The target is an SKP1-like protein from the PACMAD clade.

Target sequence: MAAADSCDGISTSGGGWEKTVTLVSSDDARFEVREAAASLSQTVRRMIRAGGDGGIPLPKVDARTLSTVLEYCNKHAAVPAPAPESSSAEAAAVDLEWFDKELMHVDLATLCSLIRAADYLEVAGLLDLTCKTVADMIKSKTAEEIRQMFGIQNDFTPEEEEQLSRENAGVFE

Starting binder sequence: MRRRLTPAARRRLRELRRRFSDPSRGGALFLLIFPAEVLNAGRIDYDDLPPEDRAEFIQILKDAVAAMEQ

Structure prediction before any mutation:
């Protein structure tokens, strides 16, 4: 009797598995991604659960934007074997903070694309990170500075701007 | 000192989002100005907002970004 194939084609046995899924961007780029990383997207996670692992189409995200989203997902879903001590946990947190800061060193157009993609893909951590980045950018800016930053035409009359300023008085309790 | 938006301010944020969710002629500017002024007036960082107020800011920012799309 031949007992050669005790494994059912799975070559990993280290107490877990490395499943991947294929994501397909709007411009037909294919990305092989670990299931754990892809599952940070609730949109993709639902598609995986429905048995869609043979090329999950993402028609609202181009390859460039998807690549950046997946950098975030891969880093945040990393499965390290950290030391049980808190110093190792703190070092991992600092590493993620640095990674996130570097990831947000992008131009405004890219940042806006990431907001749209994080929303569509339901990557809550990335959506919060990108919205925080925008909020920090606009916090100390005047309306004119914001207009120039985003390339927006100001169609409001002076009266409309004045009214907005008055309506902000009493915004906090 | 409380860092919580008033009910009136929360209603105002939702009204602005509804009013400018399909903007023309720079509605996106209006959607960005109010969150900026709220943060400045309160001397508050985005991370310090209560979750419900932060969710409203996220929704407004998403709508502003959508309005700038061509």
């Amino acid at each position: 009797m031949a007992a050669a194939d005790s494994c059912d084609g799975i070559s990993t046995s280290g107490g877990g598995w490395e499943k991947t899924v294929t994501l397909v961007s709007s411009d037909d780029a294919r990305f092989e991604v670990r299931e754990a990383a892809a599952s940070l997207s609730q949109t993709v996670r639902r598609m995986i659960r429905a048995g869609g692992d043979g090329g999950i189409p993402l028609p609202k995200v181009d390859a460039r934007t998807l690549s950046t989203v997946l950098e975030y997902c891969n880093k945040h879903a990393a499965v390290p074997a950290p030391a049980p001590e808190s110093s190792s946990a703190e070092a991992a947190a600092v590493d993620l903070e640095w990674f996130d800061k570097e990831l947000m060193h992008v131009d405004l157009a890219t940042l806006c694309s990431l907001i749209r993609a994080a929303d569509y893909l339901e990557v809550a951590g990335l959506l919060d990170l990108t919205c925080k980045t925008v909020a920090d950018m606009i916090k100390s800016k005047t309306a004119e500075e914001i207009r120039q930053m985003f390339g927006i035409q100001n169609d409001f009359t002076p009266e409309e701007e004045e009214q907005l300023s008055r309506e902000n008085a009493g915004v906090f309790e | 000192m409380r860092r919580r938006l008033t009910p009136a301010a929360r209603r105002r944020l939702r009204e602005l989002r509804r009013r400018f969710s399909d903007p023309s002629r720079g509605g996106a500017l209006f959607l960005l100005i109010f969150p900026a002024e709220v943060l400045n007036a309160g001397r508050i960082d985005y991370d310090d907002l209560p979750p419900e107020d932060r969710a409203e800011f996220i929704q407004i920012l998403k709508d502003a970004v959508a309005a700038m799309e061509q």

Nothing here has been measured in the lab: all structures and effects on binding are a model's predictions.

## Round 1

Problem: Binder F20 rests against target F156, while binder N40 touches target K139 and hydrogen-bonds to its backbone. What does F20V/N40S do?

Solution: The calculation sees little difference, so the starting design stays. V20 has no lasting target contact, and S40 only grazes target K139 and S140. This suggests that neither original interaction is essential here.

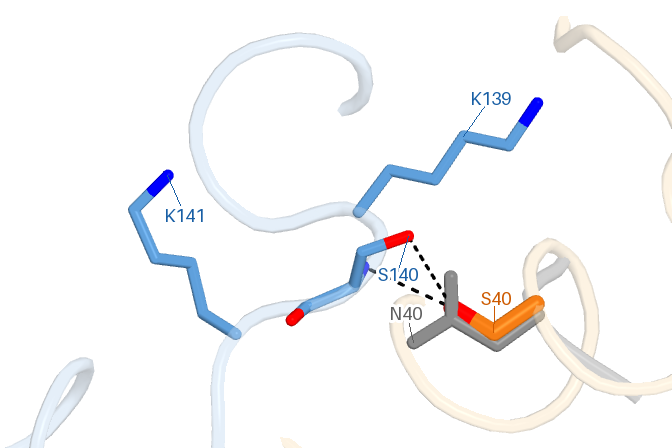
N40S beside target K139, S140 and K141, with the old side chain in gray, the new one in orange and target residues in blue. Each close-up shows one of several predicted models, with close polar atoms joined by dashes; the description keeps to bonds found in a majority of the models.

## Round 2

Problem: Binder G26 lightly brushes target I152, Q153, D155 and F156, and binder F30 lies against target F156 and L164. How does G26Q/F30Q fare?

Solution: The pair is favored and becomes the best design so far. Q26 reaches target D155, while Q30 keeps the contact with F156. Glutamines may suit this partly polar target loop, though the round cannot divide the credit between them.

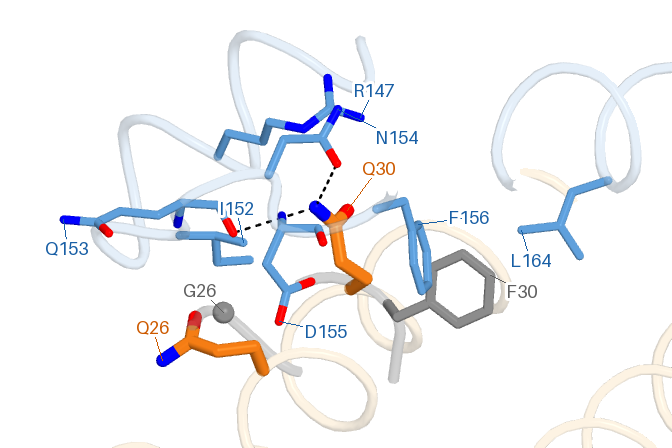
G26Q/F30Q with the target loop from I152 to F156, plus R147 and L164.

## Round 3

Problem: Binder N40 hydrogen-bonds to the backbone of target K139, and I58, in the binder's third helix, sits against target L127 and C131. What is expected of N40S/I58G?

Solution: It is expected to hurt and is dropped. S40 keeps the hydrogen bond, but G58 scarcely reaches C131. Since N40S is tolerated in round 1, I58G is the likelier cause: glycine removes hydrophobic packing and tends to destabilize helices.

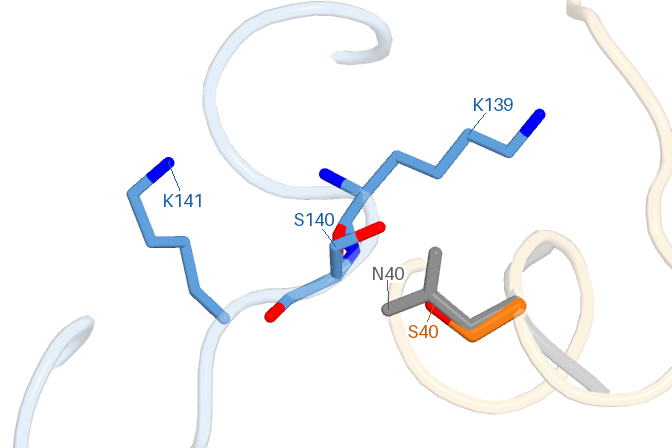
N40S next to target K139, S140 and K141.

## Round 4

Problem: In the binder's second helix, A36 nestles against target I138, and E37 just brushes target F172. Is A36L/E37D likely to help or hurt?

Solution: The calculation disfavors it, and neither mutation is kept. L36 touches target I138, I146 and F150, and D37 grazes target A143 and N168. Elsewhere, binder I44 loses its backbone hydrogen bond to target K139. The larger leucine may displace neighboring contacts, although the shorter acid could also contribute.

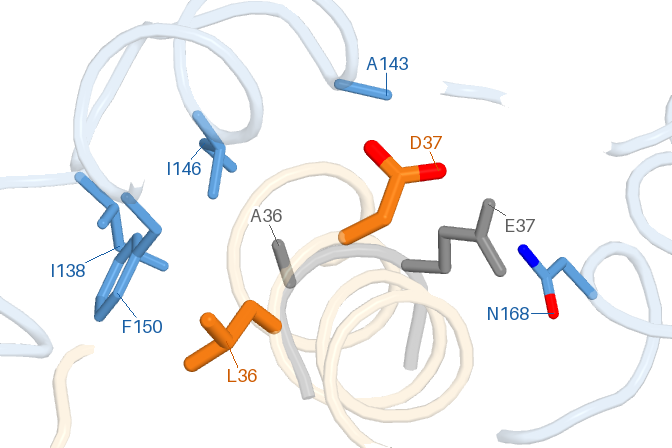
A36L/E37D among target I138, A143, I146, F150 and N168, with the old binder overlaid on the new pose.

## Round 5

Problem: In the binder's third helix, I58 contacts target L127 and C131, and L61 also meets C131. What follows from I58R/L61F?

Solution: These mutations are expected to help, and both carry forward. R58 keeps the old contacts and adds a salt bridge to target D128. F61 spreads across target C131, V134, A135 and I138. Arginine's long stem plausibly replaces isoleucine's packing, while the aromatic ring covers more hydrophobic surface. Either or both could explain the gain.

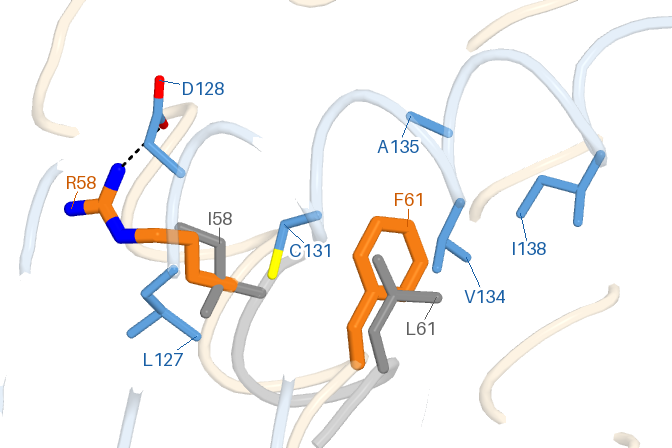
I58R/L61F against target L127, D128, C131, V134, A135 and I138.

## Round 6

Problem: Binder A28 makes glancing contact with target I152, and binder A36 sits against target I138. How does A28L/A36L compare with the best design so far?

Solution: It is strongly disfavored and set aside. L28 finds no steady partner. L36 touches target I138 and I146, while binder L32 loses I146 and binder L39 loses target A135. Both designs containing A36L are disfavored, which suggests limited room there, but that mutation is never tested alone.

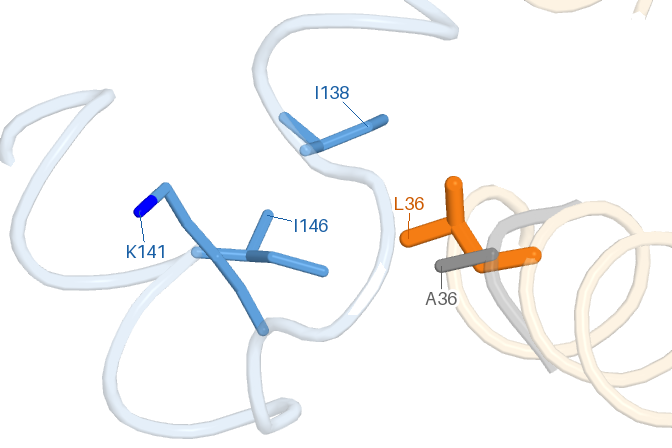
A36L near target I138, K141 and I146.

## Round 7

Problem: Binder Q26 lies along target D155 and F156, and binder N40 hydrogen-bonds to the backbone of target K139. What does the calculation make of Q26L/N40D?

Solution: It disfavors the pair, so Q26 and N40 remain. L26 only skims F156, and D40 has faint contact with target K139 and S140, without the hydrogen bond. Leucine may be a poor neighbor for acidic D155, and aspartate lacks asparagine's side-chain hydrogen-bond donor. Either change could matter.

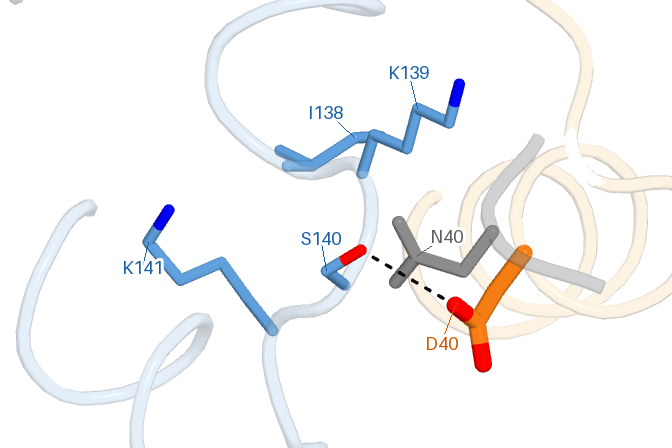
N40D alongside target I138, K139, S140 and K141.

## Round 8

Problem: Q30, in the binder's second helix, touches target F156 and L164. What effect does Q30M have on its own?

Solution: Methionine is expected to hurt, and glutamine stays. M30 touches the same target residues, so the contacts do not explain the result. A preference for a polar side chain here is possible and would also fit round 2.

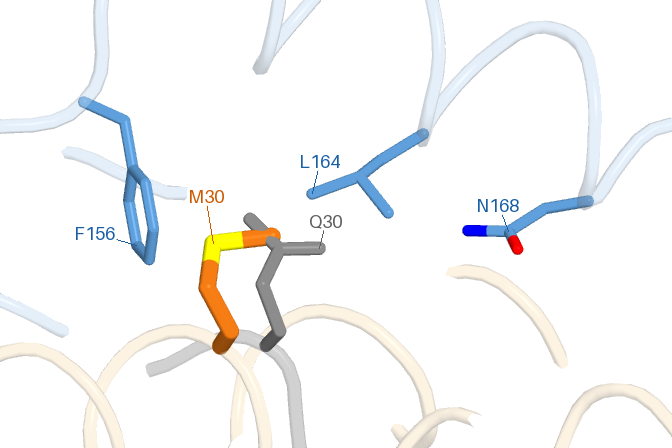
Q30M with target F156, L164 and N168.

## Round 9

Problem: Binder L39 leans on target A135 and K139, and its neighbor N40 hydrogen-bonds to the K139 backbone. What happens with L39E/N40D?

Solution: Predicted binding suffers greatly, and the pair is discarded. The binder shifts on the target, leaving E39 without a stable contact and D40 faintly touching target V171 and F172. Replacing a packed leucine with a charge probably removes an anchor, though N40D may share the blame. Having K139 nearby does not guarantee either acid a salt bridge.

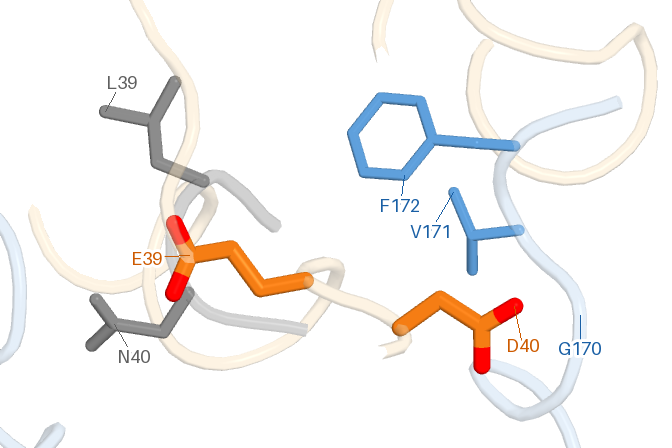
L39E/N40D with target G170, V171 and F172, the old binder superimposed on the new pose.

## Round 10

Problem: A8, in the binder's first helix, is only just within reach of target V171. How does A8R fare?

Solution: The calculation favors it, and it joins the best design so far. R8 lies against V171 and hydrogen-bonds to the backbone of target G170 and E173. The gain belongs to this mutation alone, probably because arginine is long enough to offer its donors to the target's C-terminal backbone.

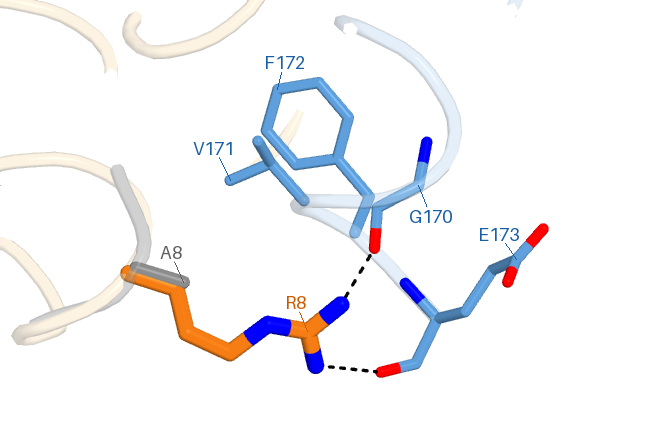
A8R beside target G170, V171, F172 and E173.

## Round 11

Problem: Binder A41 touches target F172, and binder M68, late in the third helix, touches target F150. What is predicted for A41R/M68I?

Solution: The effect is roughly neutral, and the pair is not adopted. R41 still meets F172, while I68 contacts target F150 and I152. Both positions may tolerate substitution as long as packing persists, although opposing effects could also cancel.

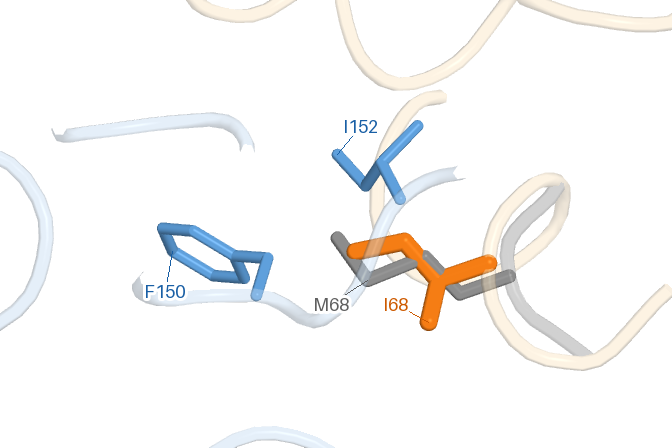
M68I next to target F150 and I152.

## Round 12

Problem: Binder R19 forms a salt bridge with target E167. Binder K62 forms one with target D119 and also touches target L127. What does R19E/K62R do?

Solution: It is expected to hurt badly and is rejected. R62 preserves the lysine's contacts, but E19 loses hold of the target, and binder R8 loses its hydrogen bond to target G170. The charge reversal is the likelier cause, since it removes a salt bridge and brings an acid toward an acidic target helix.

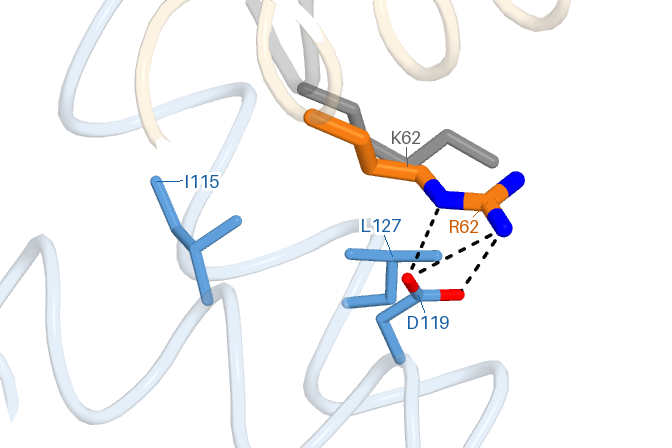
K62R near target I115, D119 and L127.

## Round 13

Problem: A66, in the binder's third helix, has no consistent contact with the target. How does A66D compare?

Solution: The prediction is essentially unchanged, so alanine stays. D66 merely grazes target R116, and binder K62 slips off target L127. The new acid seems too peripheral to form a useful salt bridge.

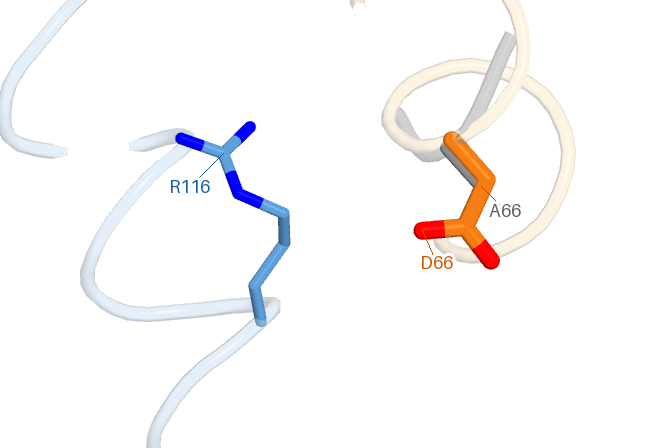
A66D and target R116.

## Round 14

Problem: R19, in the binder's first helix, pairs its charge with target E167. What is expected of R19F?

Solution: This mutation is disfavored, and arginine is retained. F19 rests against target E160, but the salt bridge is gone, and binder R8 and R12 both lose contact with target V171. Together with round 12, this suggests that positive charge at position 19 matters more than bulk.

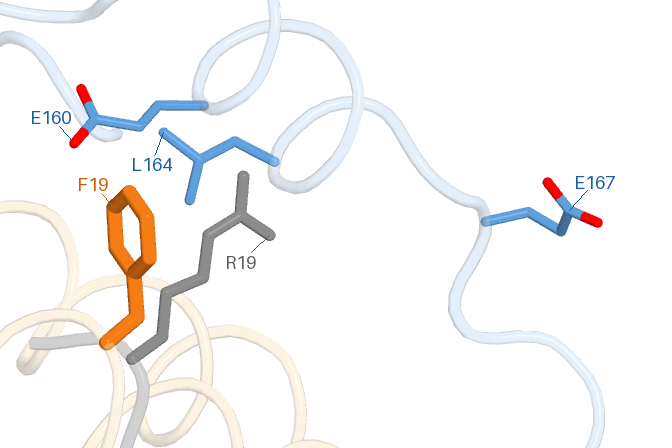
R19F with target E160, L164 and E167.

## Round 15

Problem: V38, in the binder's second helix, sits against target F172. What comes of V38A?

Solution: The calculation disfavors it, so valine remains. A38 still touches F172, but binder Q26, L29 and Q30 lose contact with target D155, R147 and L164, respectively. Valine's extra bulk may help seat the whole helix.

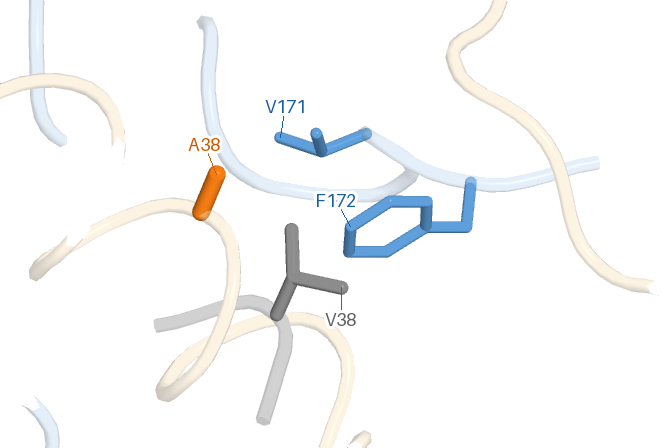
V38A beside target V171 and F172.

## What this target wants

The best design overall carries A8R/G26Q/F30Q/I58R/L61F. The calculation strongly favors it over the start and is confident in its modelled interface.

Final binder sequence: MRRRLTPRARRRLRELRRRFSDPSRQGALQLLIFPAEVLNAGRIDYDDLPPEDRAEFRQIFKDAVAAMEQ

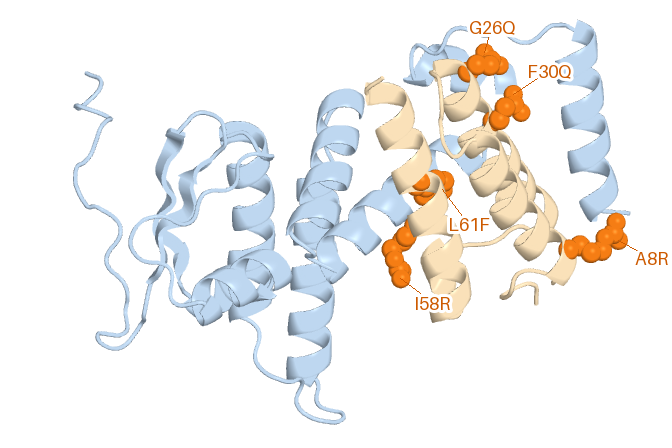
The final complex, with the target in pale blue, the binder in pale orange and side chains that differ from the start as orange spheres.

The predictions favor a hydrophobic center with closely fitted side chains. Binder L29, L32 and I33 cover the target surface around A143, I146, F150 and I152, though these binder positions are never varied. The favored design pairs a small A36 with an aromatic F61 at target I138, keeps L39 against target A135 and K139, and holds V38 against target F172.

Around that center, the predictions favor long, positive side chains with partners in reach: binder R8 at the target's C-terminal backbone, R19 at target E167, R58 at target D128 and K62 at target D119. Glutamines at binder positions 26 and 30 suit the region around target D155 and F156. Binder D45, Y46, D47 and E69 supply further polar contacts that remain untested. The evidence is clearest for R8, R19, Q30 and V38, where single mutations isolate the effect.

The calculations argue against removing the positive charge at binder position 19, placing methionine at 30 or shrinking 38 to alanine. Less directly, paired mutations warn against leucine at 26 or 36, acids at 39 and 40, and glycine at 58. A larger side chain appears useful only when the surrounding interface can stay in place.